Binder variants against ribosomal protein uL18

The target is large ribosomal subunit protein uL18 from Aquifex aeolicus.

Target sequence: MPRLKTRREKRLRRHKRIRKKVFGTPERPRLCVYRSLKHFYAQIIDDTIGHTLVSASTLDPEFEKITGKRGGKSIKDAEVVAEIIARRALEKGIKKVVFDRGGFKYHGKIKAFADKCREMGLEF

Starting minibinder sequence: MADFENFQLDLTRHGQIVEYEDENGEVVVARVDNLELAPNRYLIAMPREENLEPFGFEVLANEGGDTFRVIEDGKTYDSAELLALIVEYEEANQ

In silico complex, binder last:
Amino acid sequence: MPRLKTRREKRLRRHKRIRKKVFGTPERPRLCVYRSLKHFYAQIIDDTIGHTLVSASTLDPEFEKITGKRGGKSIKDAEVVAEIIARRALEKGIKKVVFDRGGFKYHGKIKAFADKCREMGLEF
Amino acid sequence: MADFENFQLDLTRHGQIVEYEDENGEVVVARVDNLELAPNRYLIAMPREENLEPFGFEVLANEGGDTFRVIEDGKTYDSAELLALIVEYEEANQ
Repeated sequence: MPRLKTRREKRLRRHKRIRKKVFGTPERPRLCVYRSLKHFYAQIIDDTIGHTLVSASTLDPEFEKITGKRGGKSIKDAEVVAEIIARRALEKGIKKVVFDRGGFKYHGKIKAFADKCREMGLEF
Repeated sequence: MADFENFQLDLTRHGQIVEYEDENGEVVVARVDNLELAPNRYLIAMPREENLEPFGFEVLANEGGDTFRVIEDGKTYDSAELLALIVEYEEANQ
């Protein structure tokens, strides 16, 4: 039998899903990651103006120079993307970011990406 | 199932907010991000609170920015169809 949802349960569920908690400012822009079928992407965004400040991906020529391949989605691939975006960010004077992970604990590839960004000097 | 009628993707900005009803009937609020990869080529993704690595499609945008050829399937979609496709893919490949 399907369980009937109470009005309170529906309200709580809507509240949890409606809010997007991470917002990038010029002082702490939003660091976020994405995937496609073949690639891993990262960018740093100023949400007050809706513009990308810095980006890097497995599609980048620099990624191919470092890895010898085009594309990838492994943990090591994500670490190379992290190295690239962190260096580019620091060259533009971006040191403090807020990582768009929605407050969840991260692990595996996303943890490795974040750890590498911190190792390179980004603060979050 | 997801219905994005009247949504028009704006490639000049990030963080456009959309609401849709997921497969469980719950309202989901998501952010639409894009990343320019090359002239007229973008990644379009929908970051959601519970998704640490949101999926996106690589697309070629037409000159008007109102239709998008998805590189993976070679088919052309408008804004609403593209977002619905992303949602369908994410729900099927969780």

All structures and changes in binding described here are computed predictions, and none has been checked by measurement.

Candidate 1 makes the binder edit H14N, and the modelled interaction gets much stronger. The loop histidine already lies against target I45 and hydrogen-bonds to target T52 and G50. Asparagine keeps these partners, gives up target H51, and adds side-chain hydrogen bonds to target Q43 and the G50 backbone. Its compact amide, both donor and acceptor, probably fits these polar groups better than the ring. This becomes the current lead.

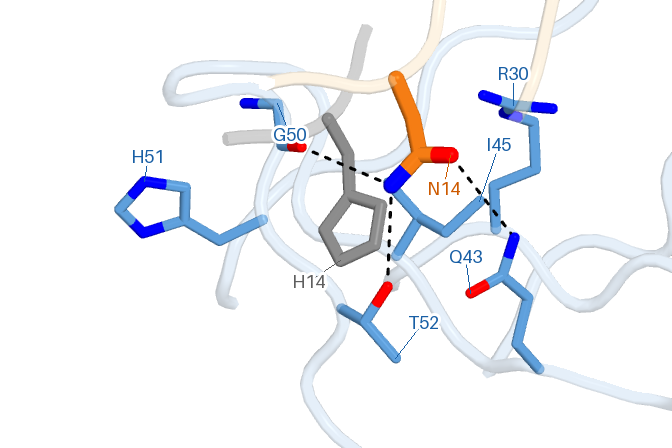
H14N, with the old side chain gray, the new one orange, and target residues including Q43, G50 and T52 blue. The close-ups each come from a single predicted structure, whose polar contacts are dashed; some don't hold up in repeat predictions, and the text doesn't count them.

Candidate 2, I17W+V29L+R48Y, is predicted to weaken binding greatly. Binder strand residue V29 rests against target I18, whereas leucine only grazes target I18 and R19. Binder positions 17 and 48 make no lasting target contact before or after, so the contacts leave the size of the loss unexplained.

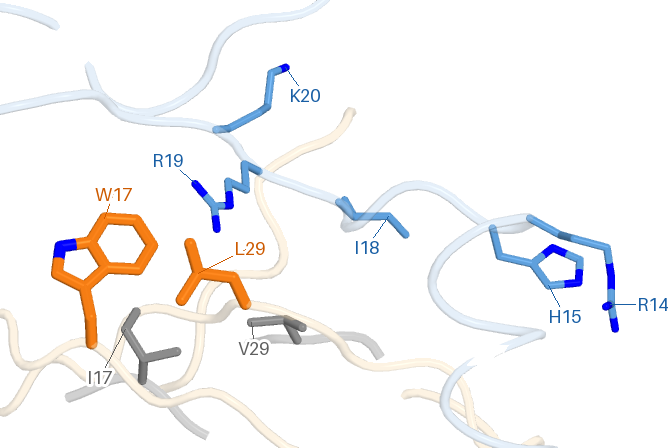
V29L and I17W, with target R14, I18 and R19.

For candidate 3, E53L+E58M+E72Q, the predicted effect is strongly negative. In the current lead, binder E53 forms a salt bridge with target K109, E58 hydrogen-bonds to target Y41, and E72 touches target L37. The variant cannot be placed reliably. Removing acidic groups may be costly against this basic target, though no edit is isolated.

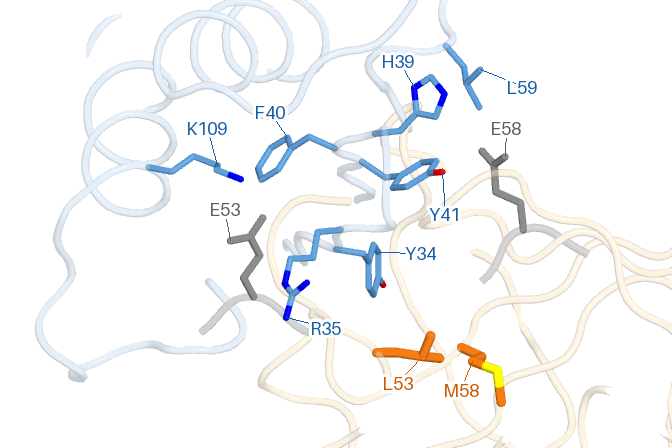
E53L and E58M laid onto the current lead's pose, with target R35, Y41 and K109.

Candidate 4, L52I, leaves predicted binding about the same. This binder loop residue stays against target R101 and trades target Y106 for I110, apparently an even exchange of nonpolar contact. The edit is not kept.

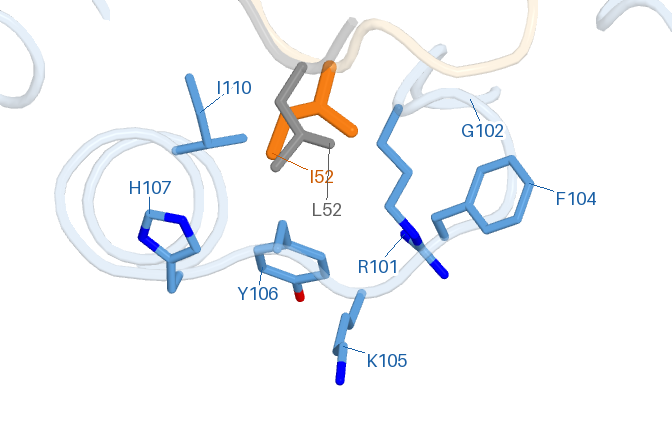
L52I, with target R101, Y106 and I110.

Candidate 5, N34V+P47T+E49D, is predicted to strengthen binding. Binder V34 loses a backbone hydrogen bond to target Q43, T47 loses proline's contact with target Y34, and D49 gives up a salt bridge to target K21 for a light touch on G102. Elsewhere, binder E50 gains a backbone hydrogen bond with target G103, and binder E90 a salt bridge with target R35. The benefit may be indirect, perhaps through loop rearrangement or valine's preference for strands, and cannot be assigned to one edit. All three join H14N in the current lead.

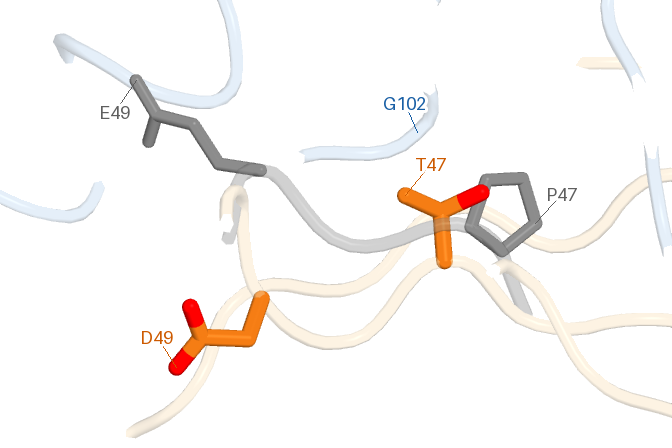
E49D and P47T, with target G102 and the old binder laid onto the new pose.

With candidate 6, E90D, the predicted effect is neutral. The shorter acid on the binder helix still pairs with target R35, although neighbouring binder Y89 loses contact with target L37. The current lead keeps E90.

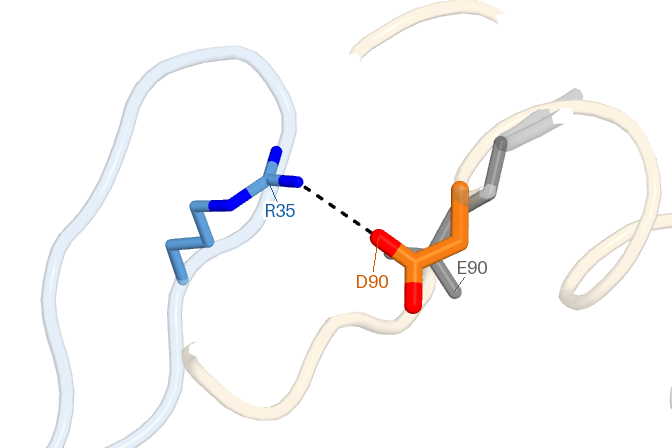
E90D, with target R35.

Candidate 7 carries D33N+L35I+F55V, and the modelled interaction gets much weaker. Binder D33 had paired with target R30 and hydrogen-bonded to Y34, while binder L35 covered target Y41 and Q43, and binder F55 lay along target R35 to L37. The binder now sits differently, and none of these strand positions holds a contact. Lost charge and altered shape could both contribute.

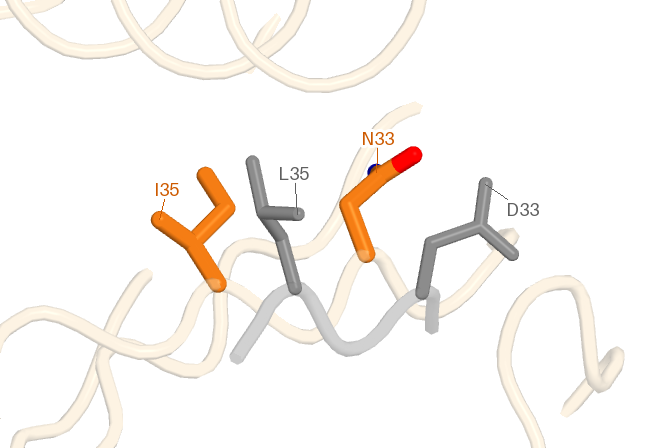
D33N and L35I, with the old binder laid onto the new pose and no target residue near enough to draw.

Candidate 8, F55L alone, is predicted to weaken binding sharply. No dependable placement emerges. Leucine is still hydrophobic, so the broad aromatic ring seems to be what suits target R35, S36 and L37, which also fits the result with valine in candidate 7.

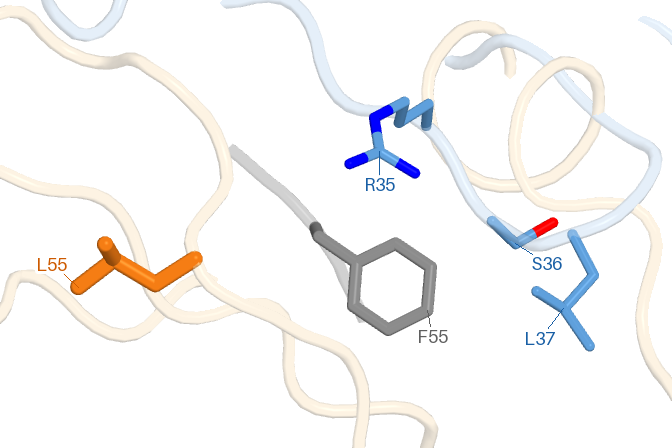
F55L laid onto the current lead's pose, with target R35, S36 and L37.

In candidate 9, G25Y+L35P+P54D, the predicted effect is strongly negative. The binder adopts another pose. Its P35 loses target Y41 and Q43, its D54 bonds to the backbone of target G102 instead of R35, and position 25 stays out of contact. Proline lacks a backbone NH and may disrupt the strand at 35, while removing it at 54 may loosen the loop.

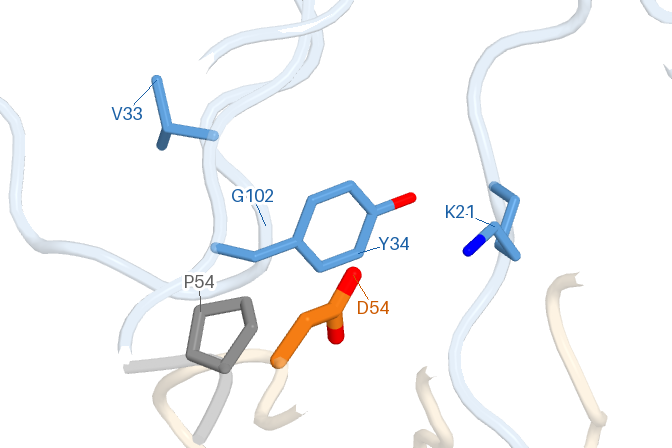
P54D, with target Y34 and G102.

Candidate 10, L52T, makes little difference to the modelled interaction. Leucine only brushes target G102 and G103. Threonine forms a backbone hydrogen bond with G103, but binder E50 loses its own, and binder E90 parts from target R35. Gains and losses appear to cancel, and the current lead stands.

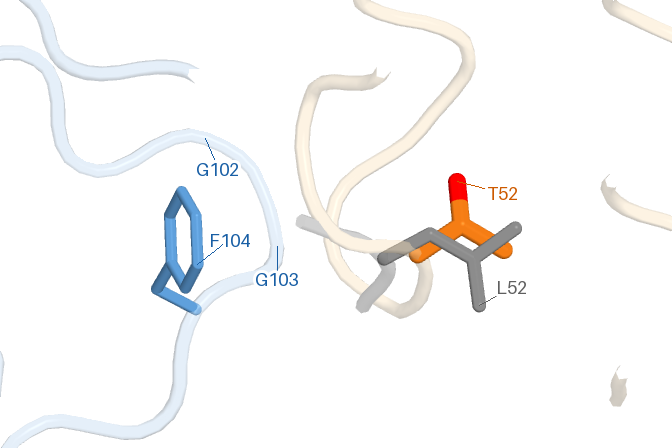
L52T, with target G102, G103 and F104.

Candidate 11, E58P, is predicted to weaken binding. Both side chains make only glancing contact around target Y41, so proline's strain on the binder strand is a plausible cause. Binder E50 and E90 lose their links to target G103 and R35, and new salt bridges to target R7 and K10 apparently do not compensate.

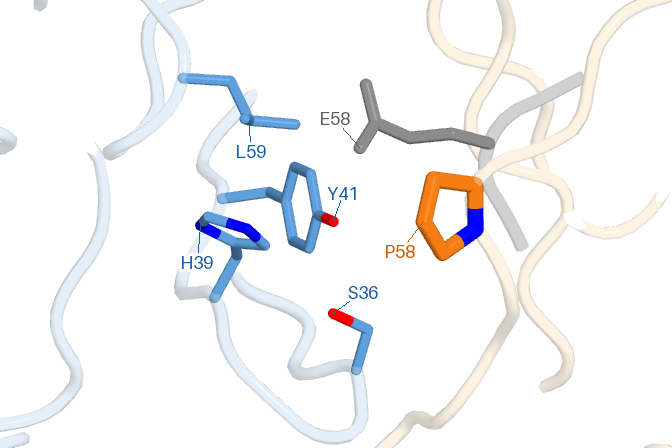
E58P, with target S36, H39, Y41 and L59.

With candidate 12, L43F+E50L+P54E, the modelled interaction gets far weaker. In the current lead, binder L43 and P54 lie against target Y34, and binder E50 pairs with target K21. The variant has no reliable pose, so crowding, a lost salt bridge and a floppier loop all remain possible causes.

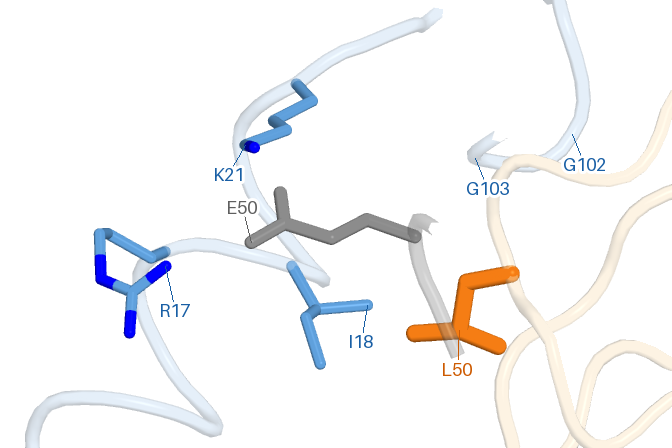
E50L laid onto the current lead's pose, with target K21, G102 and G103.

Candidate 13, V27I+E53D+E58M, has a large negative predicted effect. Binder D53 keeps the salt bridge to target R35 but no longer lies along it, the pose shifts, and binder E90 loses that arginine. Binder I27 gains a backbone hydrogen bond to target R14, and M58 just skims target L59. The shorter acid may pull the binder out of place, but the edits are not separated.

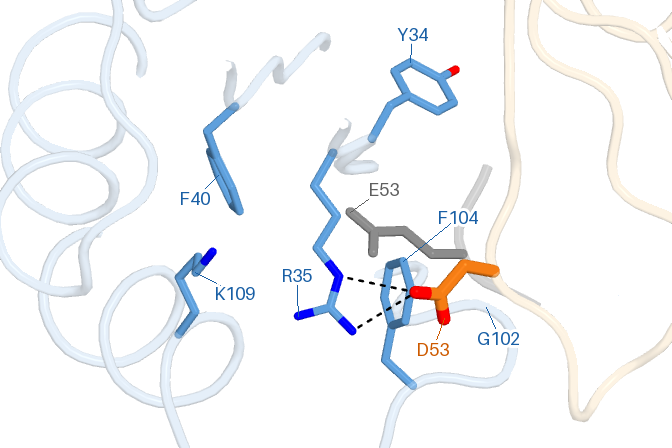
E53D, with target R35, F40 and K109.

Candidate 14, R13L+N14L+E53Y, is predicted to weaken binding severely. Binder R13 had only marginal contact, but the other edits remove the amide that bonds to target Q43 and T52 and an acid that pairs with target R35. Those polar losses may explain why the complex cannot be modelled with confidence.

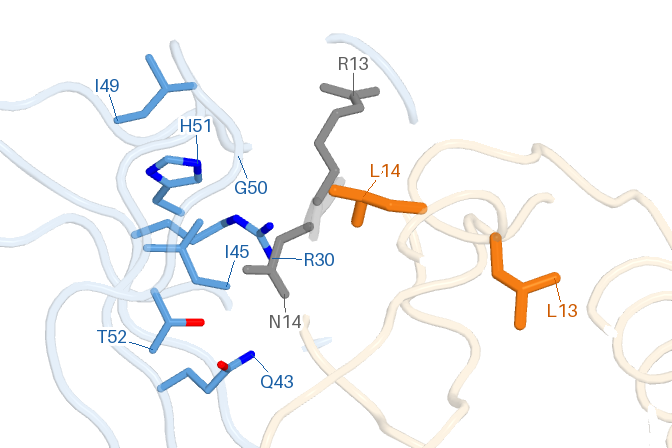
N14L and R13L laid onto the current lead's pose, with target Q43, I49, G50 and T52.

For candidate 15, N14P, the modelled interaction gets much weaker. Proline still touches target I45 and G50, but the hydrogen bonds to target Q43, T52 and G50 all disappear, including the one between backbones. Filling the space seems insufficient here.

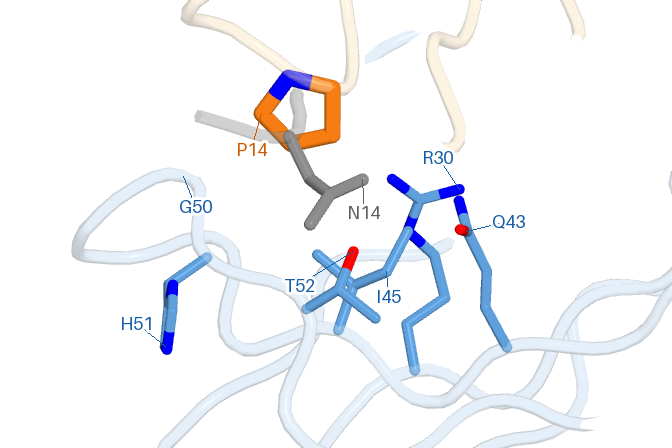
N14P, with target Q43, I45, G50 and T52.

Candidate 16 is N14A, and the predicted effect is negative. Alanine retains contact with target I45 and the bond between backbones at target G50, which may be why it costs less than proline. The remaining deficit points to the value of asparagine's side-chain hydrogen bonds.

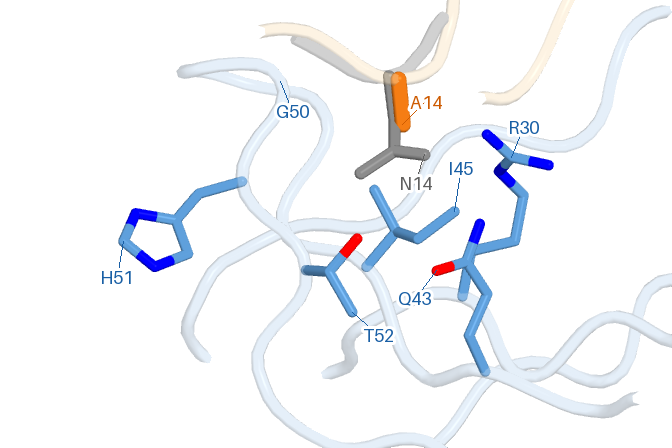
N14A, with target Q43, I45, G50 and T52.

Candidate 17, V29E+L35M+L52V, leaves predicted binding essentially unchanged. Binder M35 keeps target Y41 and Q43 and extends to S55 and A56, while binder E29 meets target I18 and K21. Binder V52 takes over E50's backbone bond with target G103, and binder E90 loses its salt bridge. The added contact brings no net gain, and the edits are not kept.

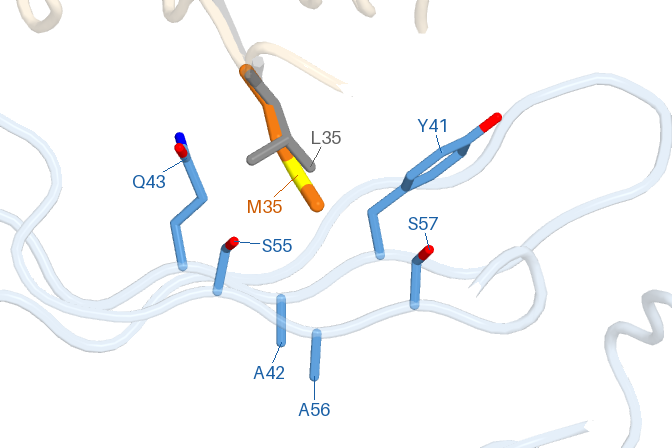
L35M, with target Y41, Q43, S55 and A56.

Candidate 18, V27I+E50D+G56A, is predicted to weaken binding greatly. Binder V27 had scarcely reached target R14, but G56 was bonded to the backbone of target R35, where an added methyl group might crowd the pairing. Shortening binder E50 might also strain its salt bridge to target K21. Without a trustworthy pose, both ideas are tentative.

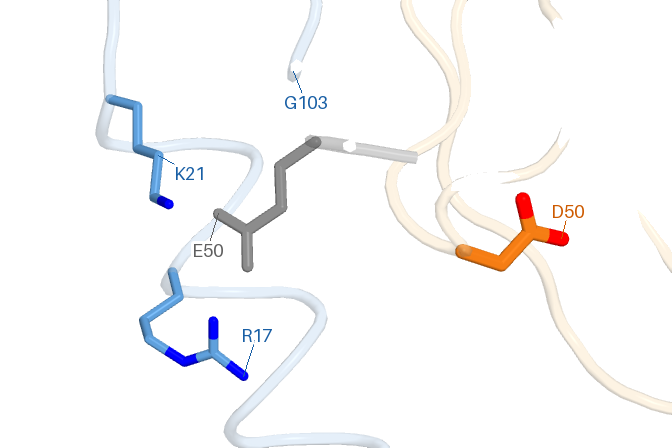
E50D laid onto the current lead's pose, with target R17, K21 and G103.

In candidate 19, E26D+L52Y+E72L, the modelled interaction gets far weaker. The edited sites explain little: binder D26 and Y52 make faint contacts, and L72 meets target L37 as glutamate did. The cost may lie elsewhere, since binder L35, E50 and E90 lose their links to target Y41, G103 and R35, respectively.

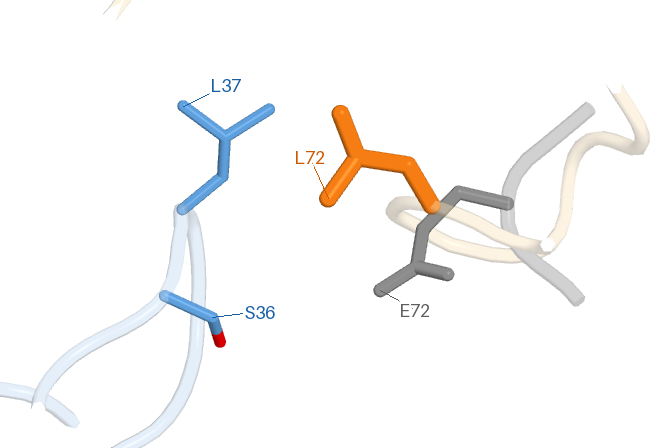
E72L, with target S36 and L37.

The best design overall is candidate 5, carrying H14N+N34V+P47T+E49D. Its interface is modelled with confidence, and it is predicted to bind much more strongly than the start.

Final sequence: MADFENFQLDLTRNGQIVEYEDENGEVVVARVDVLELAPNRYLIAMTRDENLEPFGFEVLANEGGDTFRVIEDGKTYDSAELLALIVEYEEANQ

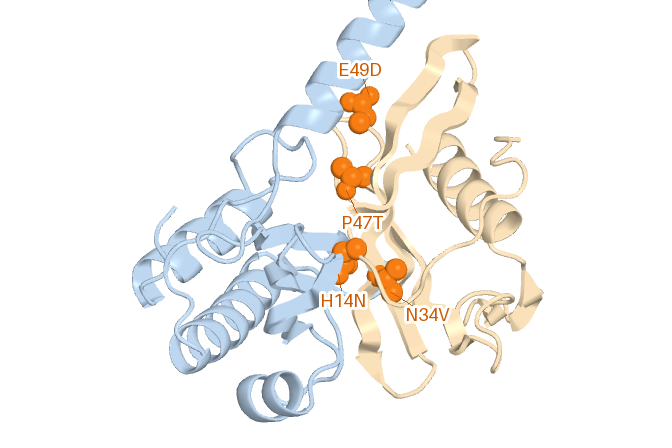
The final complex, with the target pale blue, the binder pale orange, and side chains that differ from the start as orange spheres.

Against this target, the predictions most clearly favor asparagine at binder position 14, hydrogen-bonding to target Q43, G50 and T52, and phenylalanine at binder position 55, lying along target R35 to L37. Single edits support both. The binder combination of V34, T47 and D49 is favored as a group.

Contacts and combined edits suggest the rest. Binder P54 and G56 pair with the backbone of target R35, and nonpolar binder residues L35, L37, L43 and A45 cover target Y34 and Y41. Acids meet the target's basic residues: binder D33 with R30, binder E50 with K21, and binder E53 and E90 with R35. Binder position 52 tolerates isoleucine or threonine, position 90 tolerates aspartate, and position 35 accepts methionine in one combination.

The predictions favor avoiding proline at binder positions 14 and 58, alanine at 14, and a smaller aliphatic residue at 55. With less certainty about individual causes, they also favor keeping the acids at 33, 50 and 53 at their present charge and length, and leaving P54 and G56 intact.